Fitting a nanobody to a helix and loop site on a bacterial lipoprotein

The site on this bacterial lipoprotein poses a problem of mixed chemistry. Its helices display acidic and basic side chains close together, beside a largely nonpolar loop rich in proline. A binder, here a nanobody, has to cover the greasy surface while offering partners to any charges it buries.

Target sequence: MGPVSAPDPRKDPRYRRFRGAAYGIYILVTTLFSLWLIWSVGHSVLAMTPEKLPPAPVALTFRECLDGARALWADLESGREKLVNVSPAKSVDQEWMRFRTAWLQKLRVRESECALDSRERAPLREVFRRLVRVQDLYAIHAVQYAGEVGGEVDALHDALNTAGRNPGAGRLP

Starting nanobody sequence: DVQLQESGGGLVQAGGSLRLSCAASGSISKLFYMGWWRQAPGKEREFVARIFQDGTTHLADSVKGRFTISIDSAENTLALQMNRLKPEDTAVYYCFASHFARYWGQGTQVTVSS

In silico complex, binder last:
């Protein structure tokens, strides 16, 4: 004569089926949410990845592209200096974003005109890569820059000099 | 934001001359370059000439010495002077410009008869 033990819920056949259904629903919900997150992040990353313009039917010469890259650099420095030197600190982020958007549009058009995928254009490709890198660092550090941006500016200058020594640039020793 | 309108095309005999014009809405002085391309029937579009803001020009080999490209900033127009025309110059000539995008005109027909 001992008290009848209460049934262990884990031994009930209905509990086992209920637990299985609950686990299945949990897996389904977490899987769908994970897929939704992956889709949402993937879509956001794809939207943030700049789309290349179709290549121009006839590429610019090496020198024409290098001159275009130098113009992009001059525009970037001039725009940054105007914003840093004359704008109030709080308004600079919005003005920078407008400037950056227009500047990136010009960069994409230059890239599309310069046949940067060719092997002979590797020095130009490096210049354009460095231009994007410097612009990205300016966007992260907004108005007040640490010395790390200086290193990328130096790397850009080195890339420009290397490209300028290329025989296709139309310069002679 | 830039719209291009060509004019000056037509029919001319071989050895003759034509002057094409391209009027731009918006400031020409801010564009990276402007130029001319052409497309003959059944062929791909072919580069003819371009001019950069600093006055530097580049002409296709097939037209060097016969064609001259210029900009009139006061009139906000691009011009192509075509001399000693040949039947193989027969094509639709398109004005184009490059800056924030690549901008195209609608084209003007040039026909050079034998």
């Amino acid at each position: 004569m001992g008290p009848v033990s209460a049934p262990d819920p884990r031994k009930d056949p209905r509990y086992r089926r209920f637990r299985g259904a609950a686990y299945g629903i949990y897996i389904l919900v977490t899987t769908l949410f994970s897929l939704w997150l992956i889709w949402s992040v993937g879509h956001s990353v794809l939207a943030m990845t700049p789309e290349k313009l179709p290549p121009a039917p006839v590429a610019l010469t090496f020198r024409e592209c290098l001159d275009g890259a130098r113009a992009l650099w001059a525009d970037l420095e001039s725009g940054r200096e105007k914003l840093v030197n004359v704008s109030p600190a709080k308004s600079v982020d919005q003005e920078w974003m407008r400037f950056r958007t227009a500047w990136l549009q010009k960069l994409r058009v230059r890239e599309s005109e310069c046949a940067l995928d060719s092997r002979e254009r590797a020095p130009l490709r490096e210049v354009f890569r460095r231009l994007v890198r410097v612009q990205d660092l300016y966007a992260i550090h907004a108005v007040q820059y640490a010395g790390e941006v200086g290193g990328e500016v130096d790397a850009l200058h080195d890339a420009l000099n290397t490209a300028g020594r290329n025989p296709g640039a139309g310069r002679l020793p | 934001d830039v719209q291009l309108q060509e004019s000056g095309g037509g029919l001319v005999q071989a050895g003759g001359s034509l002057r094409l014009s391209c009027a731009a809405s918006g400031s020409i002085s801010k564009l990276f370059y402007m130029g001319w391309w052409r497309q003959a029937p059944g062929k791909e579009r072919e580069f003819v000439a371009r001019i950069f803001q600093d006055g530097t020009t580049h002409l296709a080999d097939s037209v060097k010495g016969r064609f001259t490209i210029s900009i009139d900033s006061a009139e906000n127009t691009l011009a192509l002077q075509m001399n000693r025309l040949k039947p193989e110059d027969t094509a639709v000539y398109y004005c184009f410009a490059s800056h924030f995008a690549r901008y195209w005109g609608q084209g003007t027909q040039v026909t050079v008869s034998s």

Numbering runs sequentially along each chain and follows no antibody scheme. All structures and effects on binding here are a prediction model's estimates, and none has been measured.

The starting nanobody is the first working design. Its CDR1 and CDR3 loops reach the target's R110 and E113, its CDR2 meets the target's E64, and its framework residues W37 and F47 lie against the target's P57 and V58. Every change below is made in the binder.

After Y33R and R102N, the binder likely binds far more loosely, and the model cannot place it reliably. In CDR1, Y33 had covered the target's L60 and hydrogen bonded to E113. In CDR3, R102 had bonded to the backbone of the target's P54. Either loss could be responsible.

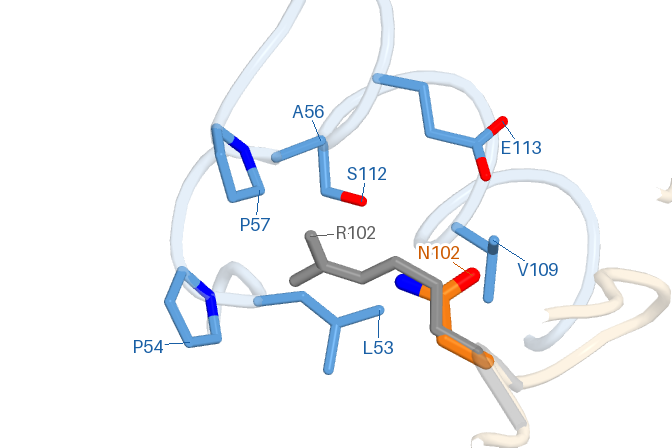
R102N overlaid on the earlier pose near target P54, A56 and E113, with the old side chain gray, the new one orange and target residues blue. These views use one predicted model apiece and draw its polar contacts as dashes; only those that persist from model to model count as bonds in the text.

If F32M, R50T and R102K were made, binding would probably be severely compromised. With no dependable pose, only the old contacts can guide us. F32 in CDR1 lay against the target's G68 and R110, and R50 in CDR2 formed a salt bridge with its E64. Lysine keeps R102's charge but offers less reach.

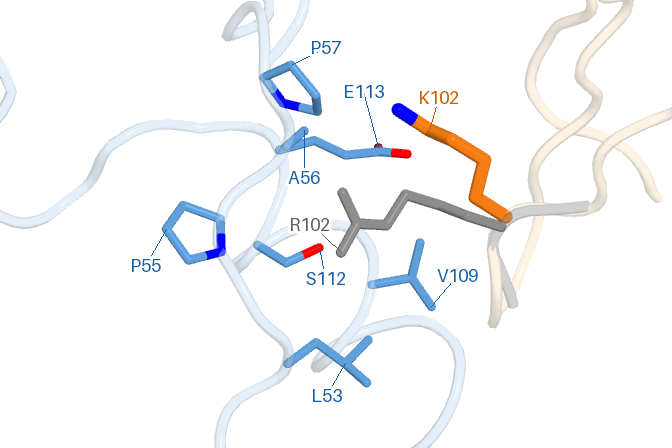
R102K overlaid on the earlier pose near target P55, A56 and E113.

Summary for F32W, R50K and F52Y: a large predicted setback, with no trustworthy pose. Each change preserves chemical class, yet both aromatic side chains grow. Crowding is possible at F32 or where F52, in CDR2, rests against the target's E64.

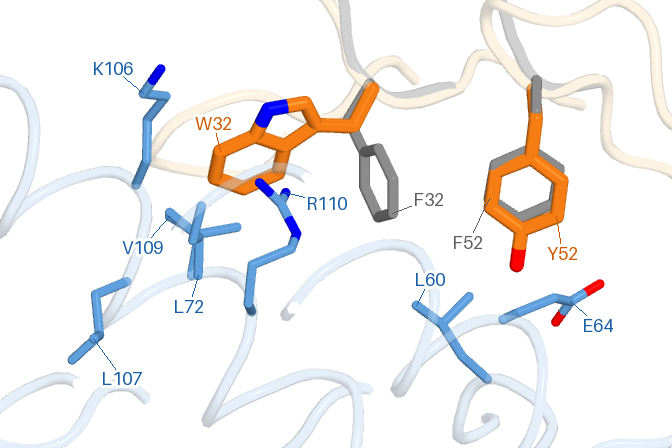
F32W and F52Y overlaid on the earlier pose near target L60, E64 and R110.

With H58N, A101G and R102Q, the binder likely binds much more weakly, and its position becomes uncertain. H58 in CDR2 had hydrogen bonded to the target's E64, while A101 in CDR3 only grazed V109. Glutamine lacks R102's charge and length, though its share of the damage is unknown.

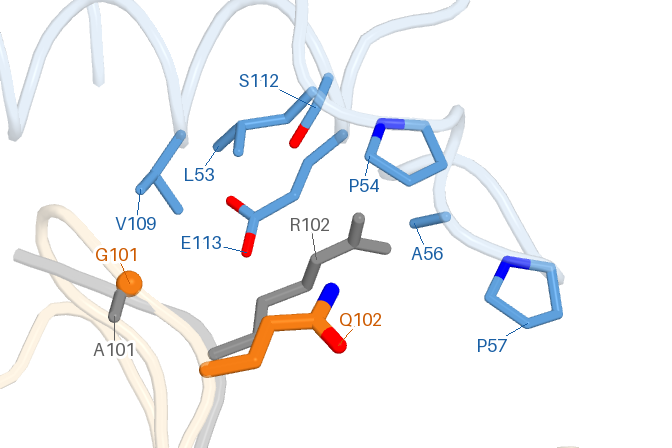
R102Q and A101G overlaid on the earlier pose near target P54, V109 and E113.

Making F32D, H99W and R102N would probably impair binding badly, and no credible complex emerges. Aspartate cannot cover the target's G68 and R110 as a ring does. Tryptophan adds bulk in CDR3, where H99 only brushed the target's K106, V109 and R110, and R102 is again shortened.

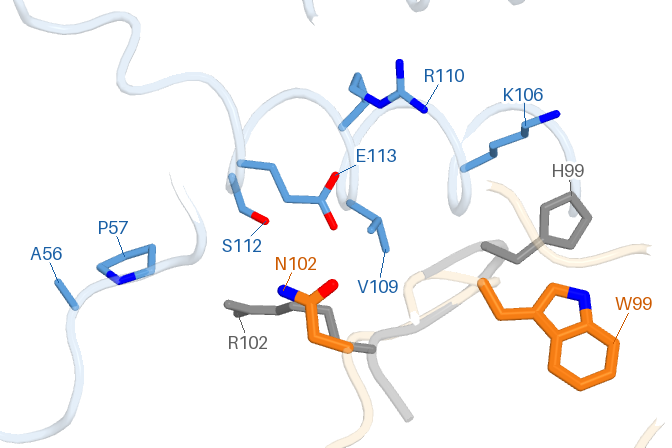
R102N and H99W near target A56, K106, R110 and E113.

For R50N and F52I, the prediction is a large setback, without a settled pose. Both original side chains met the target's E64, one by charge and one through its ring. Removing them together may leave that acid poorly accommodated.

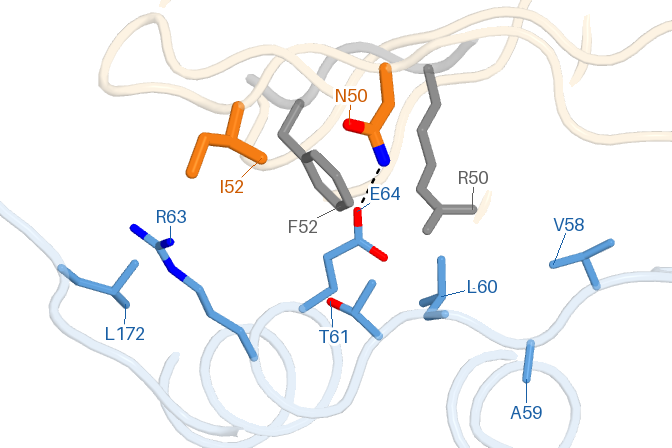
R50N and F52I near target L60, T61 and E64.

After F32W and F100L, binding is likely far weaker, and the placement is unreliable. F100 in CDR3 had rested against the target's A102 and K106. Leucine keeps that position nonpolar, so suspicion leans toward the enlarged ring at 32, without proof.

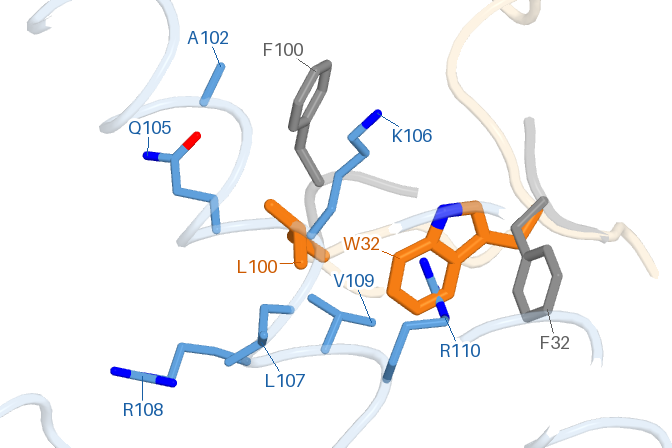
F32W and F100L overlaid on the earlier pose near target A102, K106 and R110.

If H58R and F100E were made, binding would probably be improved, and this variant becomes the working design. The direct contacts explain little: R58 loses the histidine's hydrogen bond and only skims the target's E64, while E100 lightly meets its A102 and K106. Each new charge does sit near an opposite one, which may help. Elsewhere, the binder's H99 settles against K106 and its R102 gains a hydrogen bond to S112.

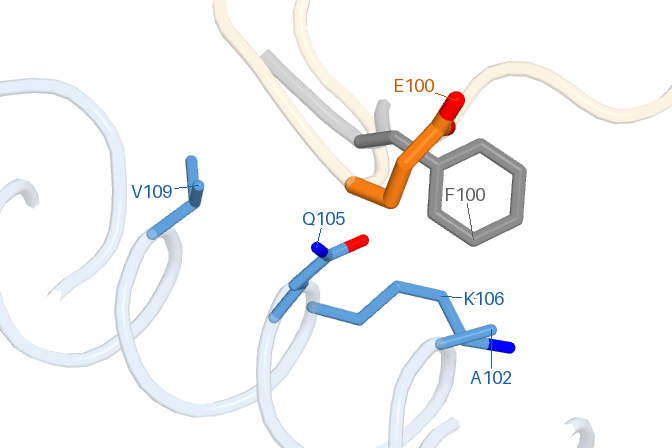
F100E near target A102, Q105, K106 and V109.

Summary for H99V, A101K and R102V: a predicted setback, with a shifted pose. V99 keeps a backbone hydrogen bond to the target's R110 but loses contact with K106, and K101 merely grazes V109. V102 gives up arginine's hydrogen bonds to the target's P54 and S112 and its salt bridge with E113. That loss is the likeliest cause, and new contact between the binder's E100 and the target's Q105 does not offset it.

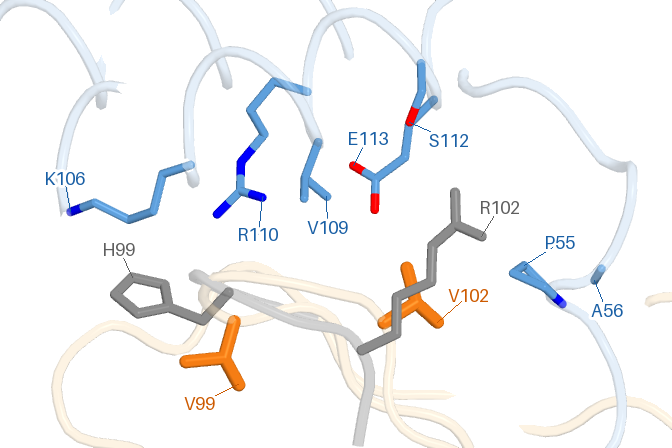
R102V and H99V near target K106, R110, S112 and E113.

With F32Y, Y33H and R58H, the binder likely binds far more loosely and has no well-defined position. Position 58 simply reverts to its starting residue. The CDR1 changes add a hydroxyl near the target's L60, G68 and R110, and shorten the side chain that reached E113. Either could disturb a close fit.

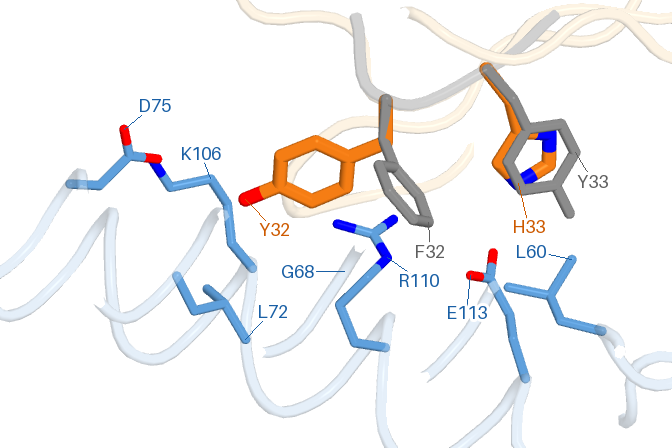
F32Y and Y33H overlaid on the earlier pose near target L60, G68, R110 and E113.

Introducing Y33F and S98R would probably compromise binding heavily, leaving the pose unresolved. Phenylalanine lacks the hydroxyl that Y33 offered the target's E113. S98 in CDR3 had hydrogen bonded to both R110 and E113, and arginine may be too large for that spot.

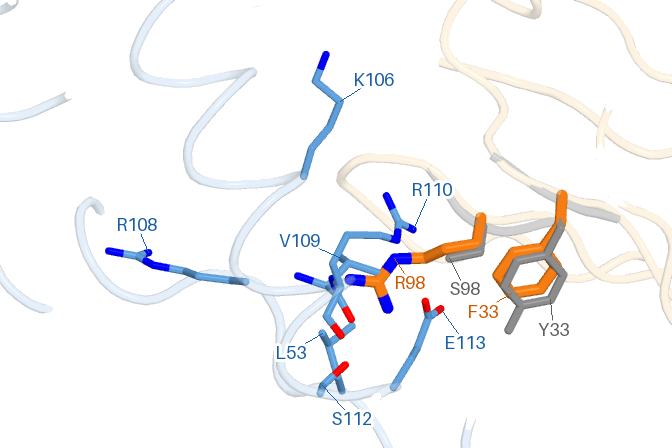
S98R and Y33F overlaid on the earlier pose near target R110 and E113.

The forecast for F52Y, R58Q and S98L is a large setback, with no reliable placement. Leucine cannot make serine's hydrogen bonds to the target's R110 and E113. The CDR2 changes also add a hydroxyl and remove a positive charge near its E64, so the cause is unclear.

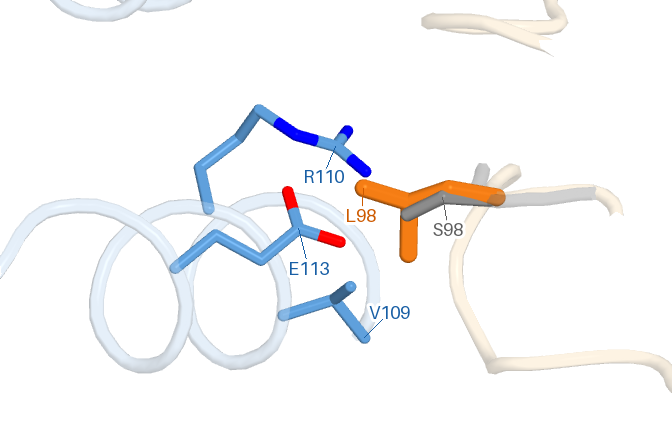
S98L overlaid on the earlier pose near target V109, R110 and E113.

After F32D and R50I, the binder likely binds much less tightly, and the model finds no convincing fit. The ring that lay against the target's L60, G68 and R110 is gone, as is R50's salt bridge with E64. This step alone cannot tell the two losses apart.

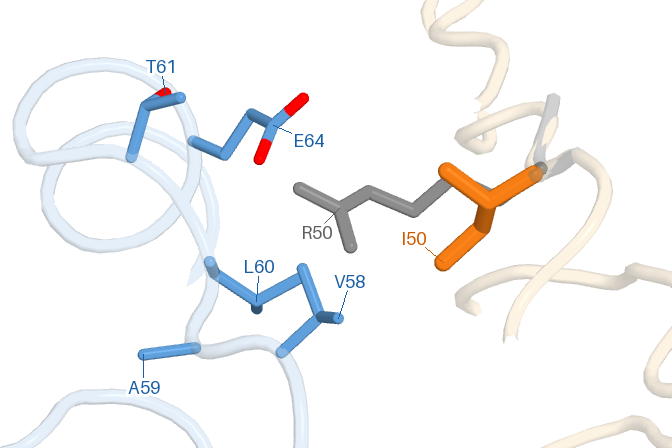
R50I overlaid on the earlier pose near target L60 and E64.

If L31F, R50I and H99G were made, binding would probably be improved, and all three enter the working design. Position 31 in CDR1 makes no lasting target contact before or after. I50 only brushes the target's L60, and G99 gives up histidine's contact with K106 for a light touch. However, the binder's R58 now forms the salt bridge with E64, its F32 reaches D67, and its F96 meets P57.

R58 appears to take over from R50, though no single change can be credited. Since isoleucine is tolerated here, F32D becomes the stronger suspect in the previous step.

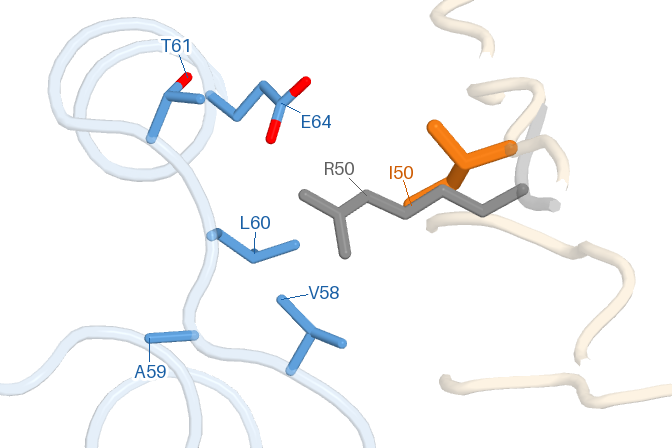
R50I near target V58, L60, T61 and E64.

Summary for D54S, E100Y and A101G: a neutral change by prediction, so the working design stays. S54 in CDR2 removes a negative charge near the target's D67 but makes no steady contact. Y100 lies against the target's A102 and K106, as E100 now does, and adds a backbone hydrogen bond to Q105. G101 remains peripheral. These positions seem permissive, unless gains and losses cancel.

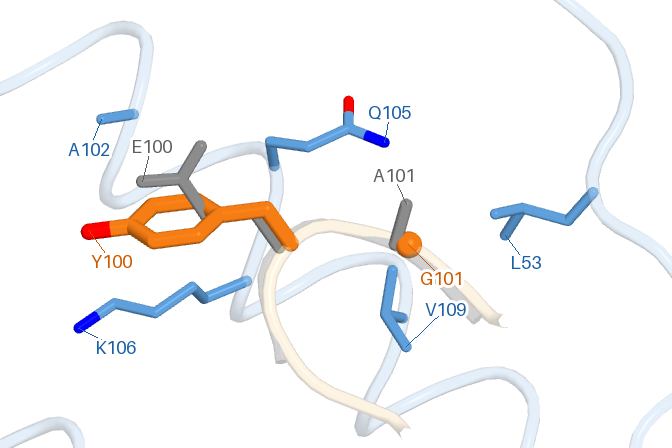
E100Y and A101G near target A102, Q105, K106 and V109.

With K30D, R58N and R102Q, binding is likely far looser, and the pose is in doubt. K30 in CDR1 had no steady contact, but the two arginines formed salt bridges with the target's E64 and E113. R102 also lay along its L53, P54 and A56. Shorter, neutral amides probably cannot do this work.

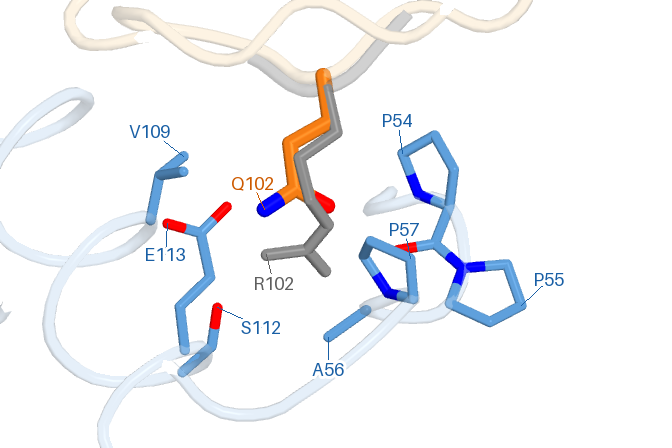
R102Q overlaid on the earlier pose near target P54, A56, S112 and E113.

If S98I, E100Y and A101R were made, binding would probably suffer greatly, and no dependable pose remains. Y100 was tolerated earlier, which points toward the other changes. Isoleucine removes S98's hydrogen bonds to the target's R110 and E113, while R101 brings bulk and charge beside its V109.

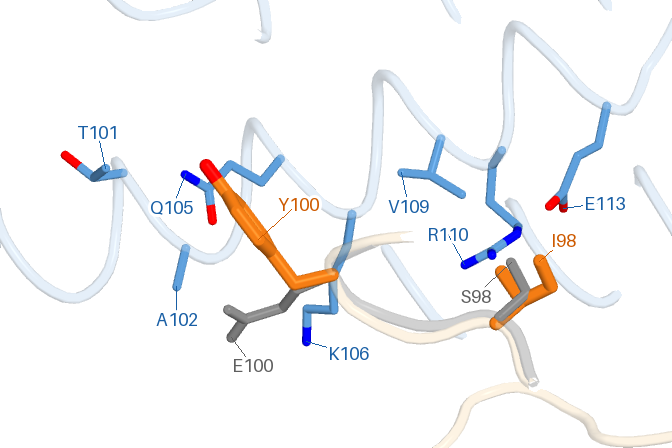
E100Y and S98I overlaid on the earlier pose near target K106, R110 and E113.

The best design overall carries L31F, R50I, H58R, H99G and F100E. It is predicted to bind far better than the start, with moderate confidence in the modelled interface.

Final nanobody sequence: DVQLQESGGGLVQAGGSLRLSCAASGSISKFFYMGWWRQAPGKEREFVAIIFQDGTTRLADSVKGRFTISIDSAENTLALQMNRLKPEDTAVYYCFASGEARYWGQGTQVTVSS

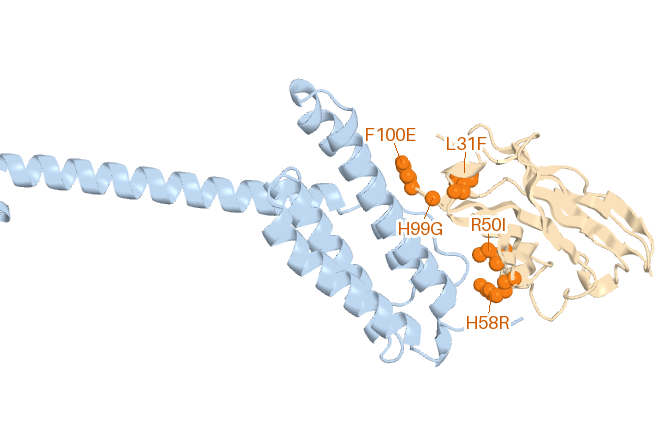
The whole final complex, with the target pale blue, the binder pale orange and side chains that differ from the start as orange spheres.

The predictions favor a binder that meets the target's R110 and E113 with a small hydroxyl side chain at 98, a tyrosine at 33 and an arginine at 102, which also reaches the backbone of the target's P54. They favor phenylalanine at 32 against the target's D67, G68 and R110, and at 52 against its L60 and E64. That glutamate appears to want a positive partner, supplied in the best design by R58. The binder's W37, F96 and W104 provide aromatic cover for the target's P57.

Binder positions 54 and 99 to 101 seem more adaptable, as does 50 when R58 is present. The predictions argue against putting bulk at 98, replacing F32, Y33, F52 or R102, or leaving the target's E64 without a countercharge. Because changes always came in groups, each of these preferences remains an inference.